Client: The target is a Bacillaceae RNA 2',3'-cyclic phosphodiesterase: MTNDAHYFIGIPIREDIQNWLAEWQEMLQRKGQVAYKSWTHVSDLHITLLFLGGVSENKITEIIEELQKMDGLEKFHVNIGTVGTFGKRSQPRVLWAGVEGNKVLNNLQEKVANTCAMFGFKKESRPYRPHITLAKKWDPSFAKELMLPESEEFLARKDMLVDHLVVYKIHPSKSPKYEIVTAIRLN

The starting nanobody, numbered sequentially rather than by an antibody scheme, is: QVQLVESGGGLVQAGGSLRLSCAASGRTSNVLAVGWFRQAPGKEREIVGAIDFIDDDEYYADSVRGRVTISRDYAQNTVYLQMNSLKPEDTAVYYCAASNYYVFYEENEVSDYGYWGQGTQVTVSS

Predicted starting complex, target first:
């Protein structure tokens, strides 16, 4: 139980979008009062669909089999941008790239949650808030208040085709720390 | 289906230390976060700190930052709150709480946690 590997289900970010967001991360670190202890490795950028937490090897195998049986999943596009935050306004815990509201994405998230609910993963009652975490854990020793640099680059948006979702295994002591265990194609 | 039991509260002099424990039982594999809250007389229940079980990320309220540490014992299914340099204003009933979904996007509000312990009293005398 307590030694089980940790997993989540998510959408990987296409390489050109990864590179674009890495440029955002670099610029934010150089030019703003943007003080975070943990910056997401470019290979770890993703849109989370559902956190599973600790899961035994037998149980994750069963979950993957059920995810592979999901029906009616179609490819779709998401719009990524702009820069936003979660947490306290002055020292927000999470800095993210936005994912514009999308009915197909919400339906995918709900289907994943319903499938995992069969294995006892309780569905969250709060609305799904898709995003791509760029950094987390505010570092007050560097700055007392978030000030984003004034730049038109952070107003940009990019479109990304979503054609699969993945099951990620977390390796907390590594960087990058997320291993793709399986991919599940959309039609 | 998660049961939480706090222990370690008591009376302590200002400047002293206490270690609170939160023992979890039941369907704990689905717990994604544990938070410590407190409620002083006449005040609303407020977050003290939290730890997620995804990345072991920690959160601390400003009023206690630098004076408390949350840690986790995976083998004993227990979360600890180490409190140092205690002040009379830290006097409160302390609660541990658990969530079966990810709560670290927000400021860790009471409504984000679905399972609660009974509370343990901490009294700091001057």
């Amino acid at each position: 139980m307590t030694n089980d590997a940790h997993y989540f289900i998510g959408i990987p970010i296409r390489e050109d979008i990864q590179n674009w967001l890495a440029e955002w991360q670099e610029m934010l670190q150089r030019k703003g009062q943007v003080a975070y202890k943990s910056w997401t490795h470019v290979s770890d950028l993703h849109i989370t669909l559902l956190f599973l937490g600790g899961v035994s090897e037998n149980k994750i195998t069963e979950i993957i089999e059920e995810l592979q049986k999901m029906d009616g999943l179609e490819k779709f596009h998401v719009n990524i941008g702009t820069v936003g935050t979660f947490g306290k306004r002055s020292q927000p815990r999470v800095l993210w790239a936005g994912v514009e509201g999308n009915k197909v994405l919400n339906n995918l998230q709900e289907k994943v949650a319903n499938t995992c609910a069969m294995f006892g993963f309780k569905k969250e009652s709060r609305p799904y808030r898709p995003h791509i975490t760029l950094a987390k854990k505010w570092d007050p020793s560097f700055a007392k208040e978030l000030m984003l640099p004034e730049s038109e680059e952070f107003l940009a948006r990019k479109d990304m085709l979503v054609d699969h979702l993945v099951v990620y295994k977390i390796h907390p002591s590594k960087s990058p720390k997320y291993e793709i265990v399986t991919a599940i194609r959309l039609n | 289906q998660v049961q939480l039991v706090e222990s370690g509260g008591g009376l302590v002099q200002a400047g002293g230390s206490l270690r609170l424990s939160c023992a979890a039982s039941g369907r704990t594999s689905n717990v994604l976060a544990v938070g410590w809250f407190r409620q002083a007389p006449g005040k609303e229940r407020e977050i003290v700190g939290a730890i997620d079980f995804i990345d072991d990320d920690e959160y601390y309220a400003d009023s206690v930052r630098g004076r408390v540490t949350i840690s986790r014992d995976y083998a004993q299914n227990t979360v600890y709150l180490q409190m140092n340099s205690l002040k009379p204003e830290d006097t409160a009933v302390y609660y541990c709480a658990a969530s079966n979904y990810y709560v670290f996007y927000e400021e860790n509000e009471v409504s984000d946690y679905g399972y609660w312990g009974q509370g343990t009293q901490v009294t700091v005398s001057s």

Structures and binding changes alike come from a prediction model and its score, with nothing measured in the lab.

What does Y105→S do in the binder's CDR3?

Consultant: It is far inferior by the score. Y105 rests against the target's F86 and H131, and with serine the model finds no reliable pose. A side chain that small probably cannot cover those rings.

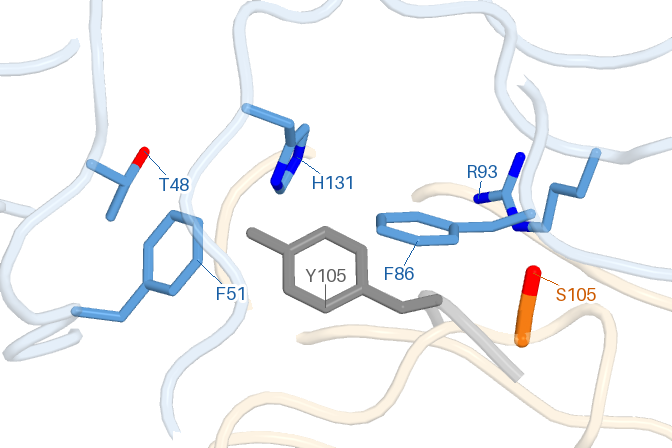
Y105→S laid onto the earlier pose near the target's F86 and H131, with the old side chain gray, the new one orange and target residues blue. Each close-up shows one of several predicted models, with close polar atoms joined by dashes; some don't hold up in repeat predictions, and the text doesn't count them.

Client: What about I54→Y in CDR2?

Consultant: By the score, it is inferior to the starting design. I54 lies against the target's F51, whereas the tyrosine candidate has no dependable placement. The larger, rigid ring may not fit that space.

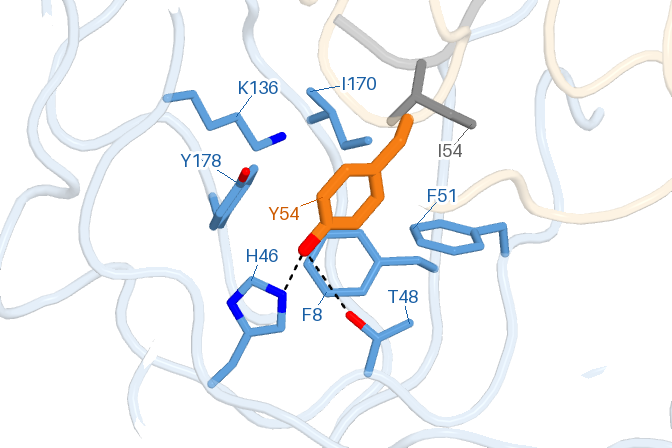
I54→Y with the target's F51, K136 and I170.

Client: And N30→G in CDR1?

Consultant: This candidate is superior by the score and becomes the running best. N30's hydrogen bond to the backbone of the target's G120 goes, and glycine only grazes L52, G54 and F121. However, the binder's S29 gains a hydrogen bond to the target's K59, and its F53 settles against the target's H6. Glycine's flexibility may let the loop sit more comfortably.

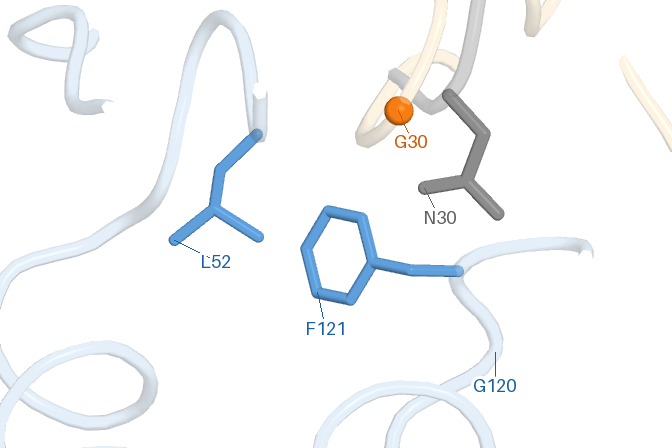
N30→G with the target's L52, G120 and F121.

Client: How does Y105→N fare?

Consultant: It is inferior by the score. In the running best, Y105 contacts the target's F86 and H131 and hydrogen-bonds to the latter, while asparagine just brushes R93. New contacts elsewhere apparently do not make up for the ring.

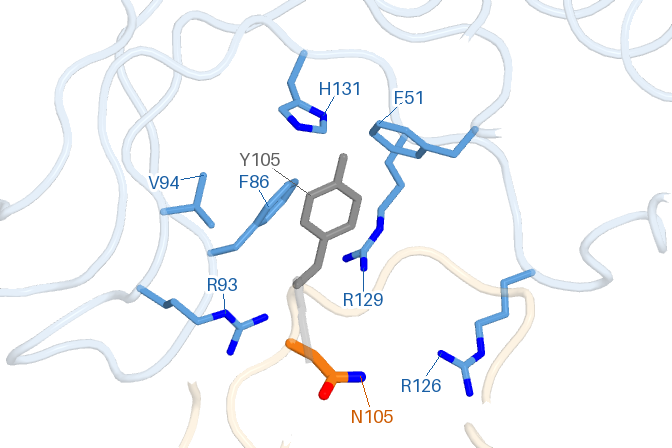
Y105→N with the target's F86, R93 and H131.

Client: What happens with E58→I in CDR2?

Consultant: The score rates it inferior. E58's backbone hydrogen bond to the target's R93 disappears, and isoleucine hardly reaches K137. Since that bond uses the main chain, the branched side chain may act by shifting the loop.

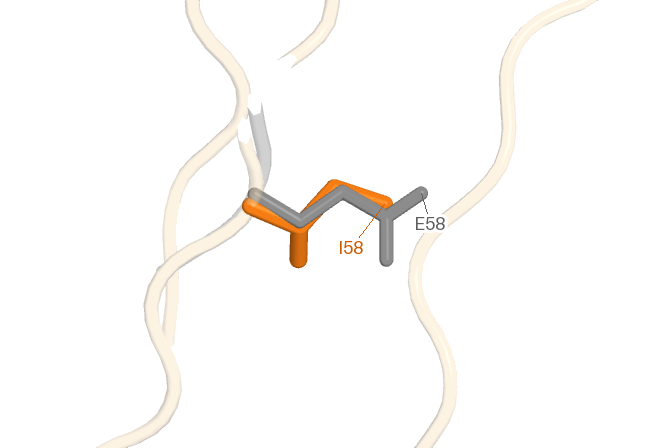
E58→I, with no target residue close enough to be drawn.

Client: And F104→T in CDR3?

Consultant: That is inferior by a wide margin on the score. F104 lies against the target's R93, and threonine leaves the complex without a trustworthy pose. An aromatic face suits arginine's flat, charged end, which may be what threonine lacks.

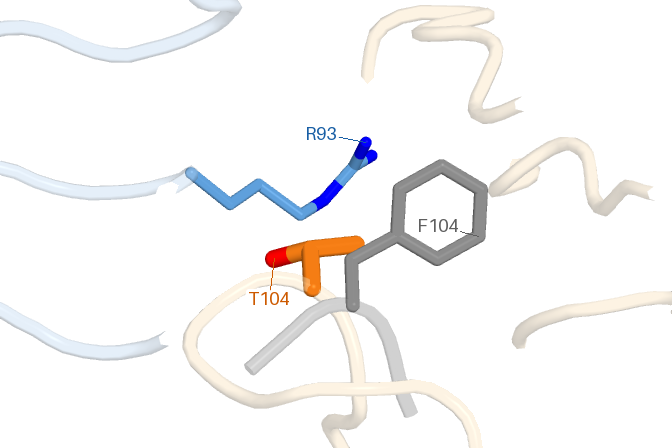
F104→T with the target's R93.

Client: What does D55→E do in CDR2?

Consultant: It is superior by the score and joins the running best. Both acids form salt bridges with the target's K136 and K177, but glutamate also contacts I170 and Y178 and hydrogen-bonds to Y178. One extra carbon seems to add reach while preserving the charge pairing.

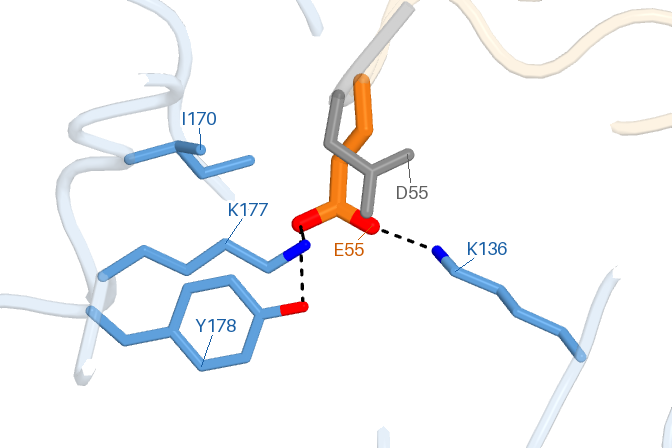
D55→E with the target's K136, I170, K177 and Y178.

Client: How about Y105→F?

Consultant: By the score, it is far inferior. Phenylalanine sits against the target's R93 instead of F86 and H131. Only the hydroxyl is removed, so that group may help position the ring. Taken with serine and asparagine, this suggests the site needs both ring and hydroxyl.

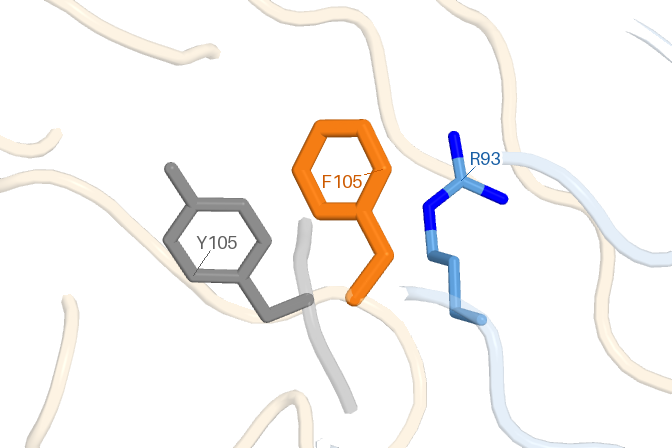
Y105→F near the target's R93, with the old binder laid onto the new pose.

Client: And Y101→I in CDR3?

Consultant: It is about level by the score, so the running best keeps tyrosine. Y101 touches the target's K123 and E124 in a loop, and isoleucine retains only E124. The ring appears dispensable here.

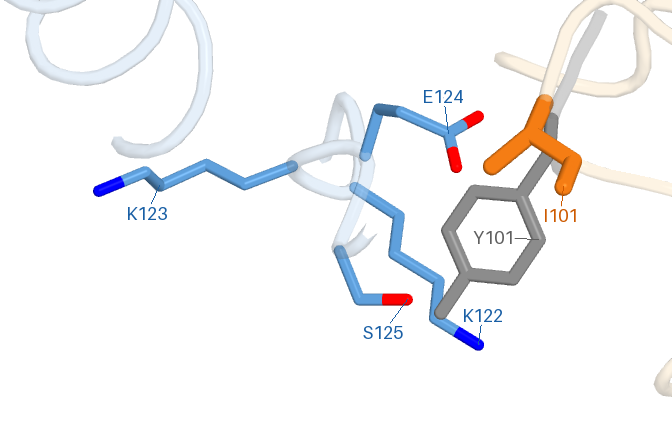
Y101→I with the target's K123 and E124.

Client: What about F53→S in CDR2?

Consultant: The candidate is superior by the score, and S53 is carried forward. Either residue hydrogen-bonds to the target's H6 through its backbone, which needs no ring. The binder's E55 also gains packing against the target's K177, so shedding bulk may help CDR2 settle.

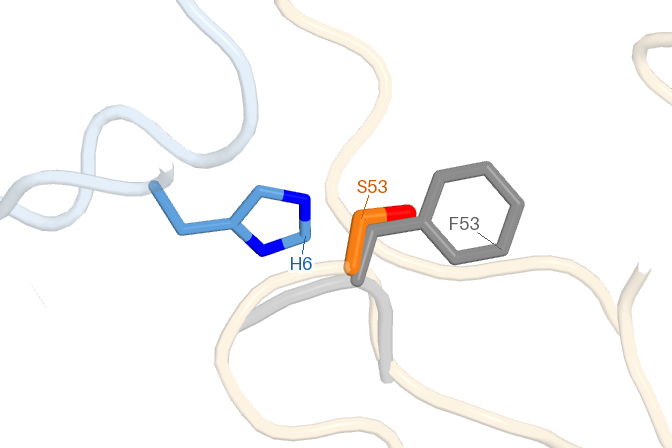
F53→S with the target's H6.

Client: What if Y101→I, V103→T, D112→E and G114→S come together in CDR3?

Consultant: The combination is superior by the score, and all four enter the running best. I101 keeps the target's E124 but loses K122, and E112 preserves the salt bridge to R126. T103 gives up valine's faint touch on R126, while S114 newly skims K122. The binder's F104 and Y105 gain packing against the target's R93 and F51, respectively. No single edit can take the credit, and Y101→I alone makes little difference in the earlier candidate.

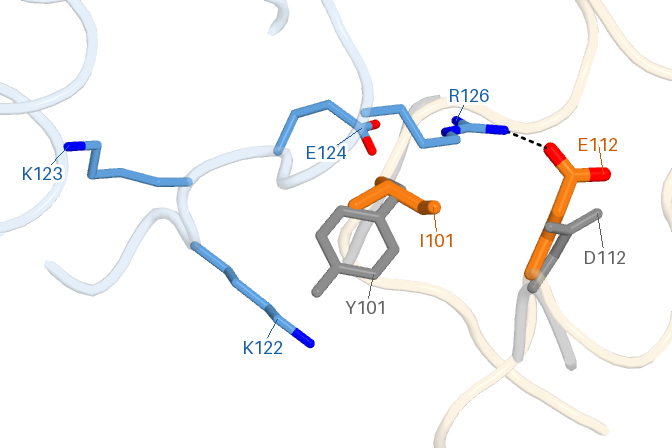
Y101→I and D112→E with the target's K122, E124 and R126.

Client: How does E55→T do?

Consultant: It comes out far inferior by the score, with no convincing pose. Threonine is short and neutral, so it presumably cannot replace glutamate's salt bridges to the target's K136 and K177 or its reach to Y178.

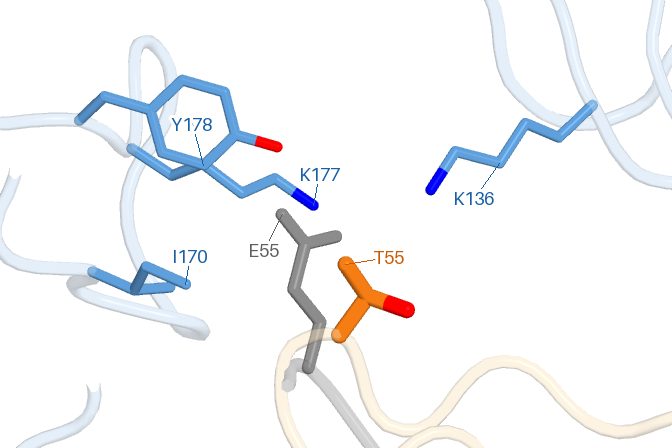
E55→T with the target's K136, K177 and Y178.

Client: And L32→H in CDR1?

Consultant: The score marks it as far inferior. L32 nestles against the target's F51, and with histidine the model cannot place the binder with confidence. A rigid, polar ring probably suits this hydrophobic contact poorly.

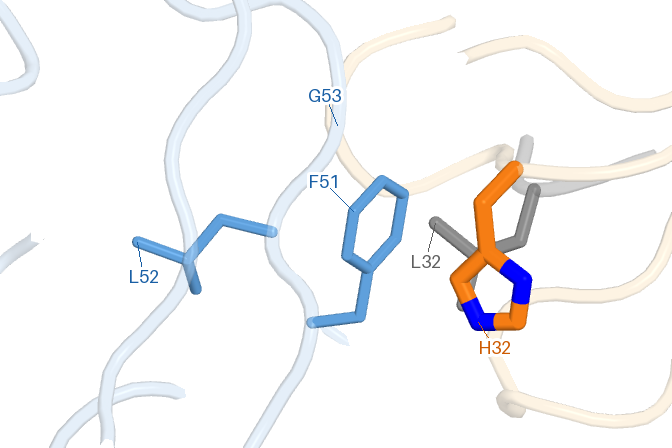
L32→H with the target's F51, L52 and G53.

Client: What about S53→L, E55→D, N100→L and V110→A?

Consultant: Together they are far inferior by the score. L53 keeps the backbone bond to the target's H6, L100 still meets K122, and position 110 has no stable contact either way. D55 retains its salt bridges and Y178 hydrogen bond but loses its packing. The binder's I54 and Y74 lose the target's H6, and its Y105 loses F51. The shorter acid is a plausible contributor, though it is not isolated here.

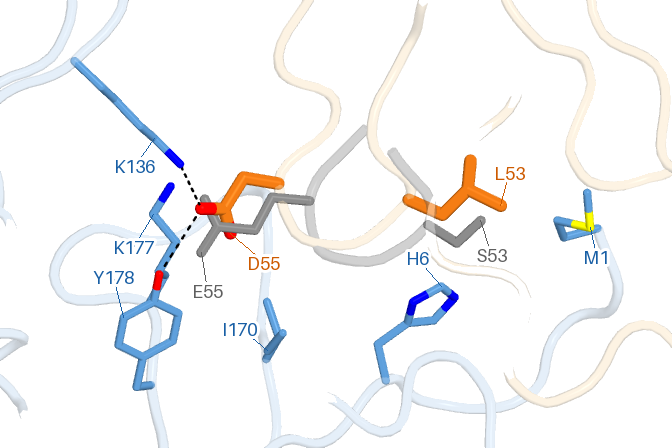
E55→D and S53→L with the target's H6, K136, K177 and Y178.

Client: What does L32→F do?

Consultant: It is far inferior by the score. Phenylalanine still contacts the target's F51, but the binder's Y105 trades F51 for V94, and its Y74 loses the target's H6. As with histidine, a ring may be the wrong shape here, even a hydrophobic one.

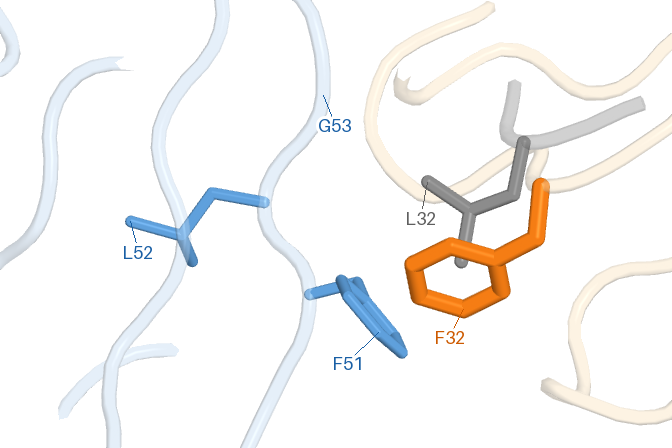
L32→F with the target's F51, L52 and G53.

Client: And S53→L, I54→N, E55→D and N100→L?

Consultant: By the score, that set is inferior. L53 exchanges its bond to the target's H6 for contact with M1. N54 hydrogen-bonds to H6 and touches I170 but leaves F51. D55 keeps only its salt bridges, and L100 stays against K122. The binder's Y105 also loses the target's F51, so thinner coverage of that ring may matter, though the edits cannot be separated.

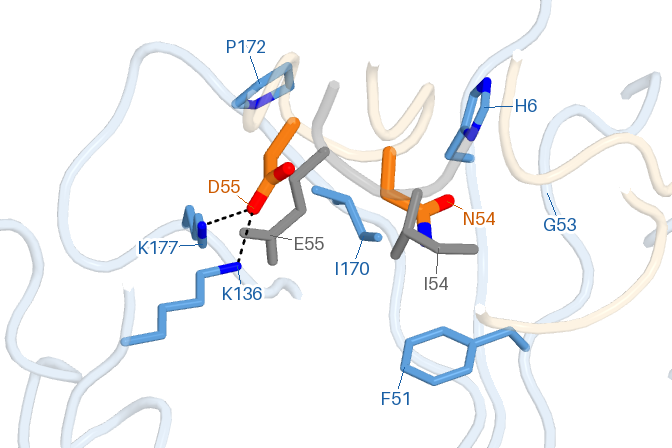
E55→D and I54→N with the target's H6, F51, K136, I170 and K177.

Client: How do L32→F, S53→Y, N100→D and I101→Q fare?

Consultant: They are far inferior by the score. F32 and Y53 keep the contacts with the target's F51 and H6, D100 adds a salt bridge to K122, and Q101 moves from E124 to a hydrogen bond with R126. L32→F causes a large drop alone and could account for this one, despite the new polar contacts.

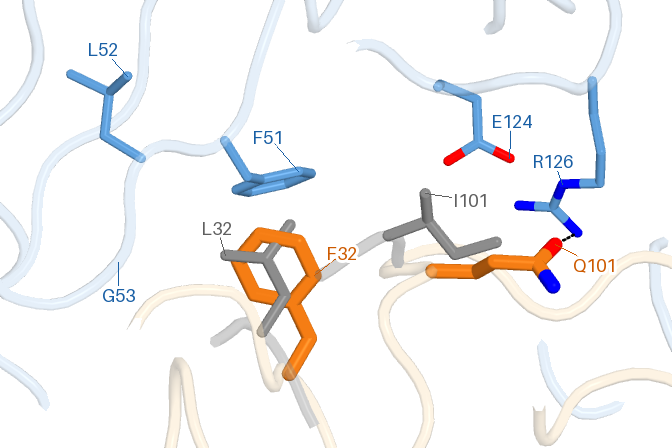
I101→Q and L32→F with the target's F51, E124 and R126.

Client: What about S53→L, E55→D, N100→L and E112→D?

Consultant: This candidate is far inferior by the score. L53 and L100 hold on to the target's H6 and K122, but D55 is reduced to its salt bridges, and D112 loses the bridge to R126. The binder's I54 and Y74 let go of the target's H6, and its Y105 of F51. Shorter acids may reach less well, but blame cannot be assigned to one edit.

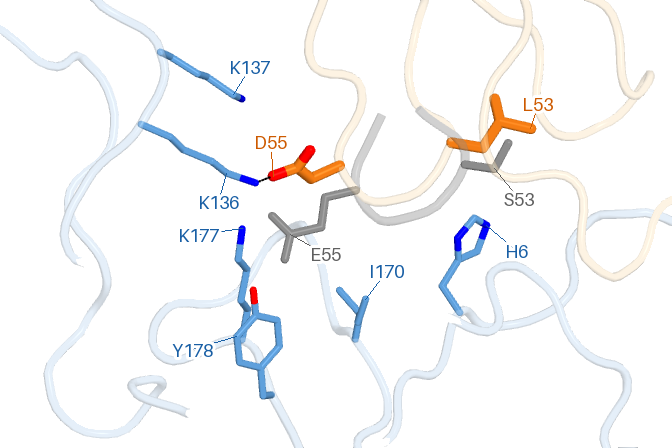
E55→D and S53→L with the target's H6, K136, K177 and Y178.

Client: Which design is best overall, and what does this target want?

Consultant: The best carries N30→G, F53→S, D55→E, Y101→I, V103→T, D112→E and G114→S. It is far superior to the start by the score, with a confidently predicted interface: QVQLVESGGGLVQAGGSLRLSCAASGRTSGVLAVGWFRQAPGKEREIVGAIDSIEDDEYYADSVRGRVTISRDYAQNTVYLQMNSLKPEDTAVYYCAASNIYTFYEENEVSEYSYWGQGTQVTVSS

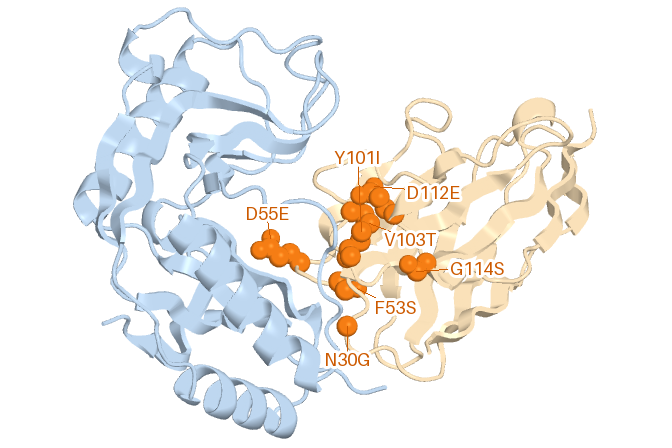
The final complex, with the target pale blue, the binder pale orange and side chains that differ from the start as orange spheres.

The predictions favor a hydrophobic core on the target's strands. The binder's L32, I54, Y102 and Y105 gather around the target's F51, with Y105 also covering F86 and H131. Tyrosine is preferred at binder position 105, and an aromatic ring at 104 against the target's R93.

Around that core, they favor acids facing the target's basic residues. The clearest case is the binder's E55, which reaches the target's K136, K177 and Y178. The binder's D57, D62, E106 and E112 pair with the target's K136/K137, K88, R129 and R126, respectively, though their individual worth is untested. Small residues do well at binder positions 30 and 53, and 101 tolerates isoleucine.

In the binder, the predictions argue against rings at 32, tyrosine at 54, a shorter or neutral side chain at 55, isoleucine at 58, threonine at 104, and even phenylalanine in place of Y105.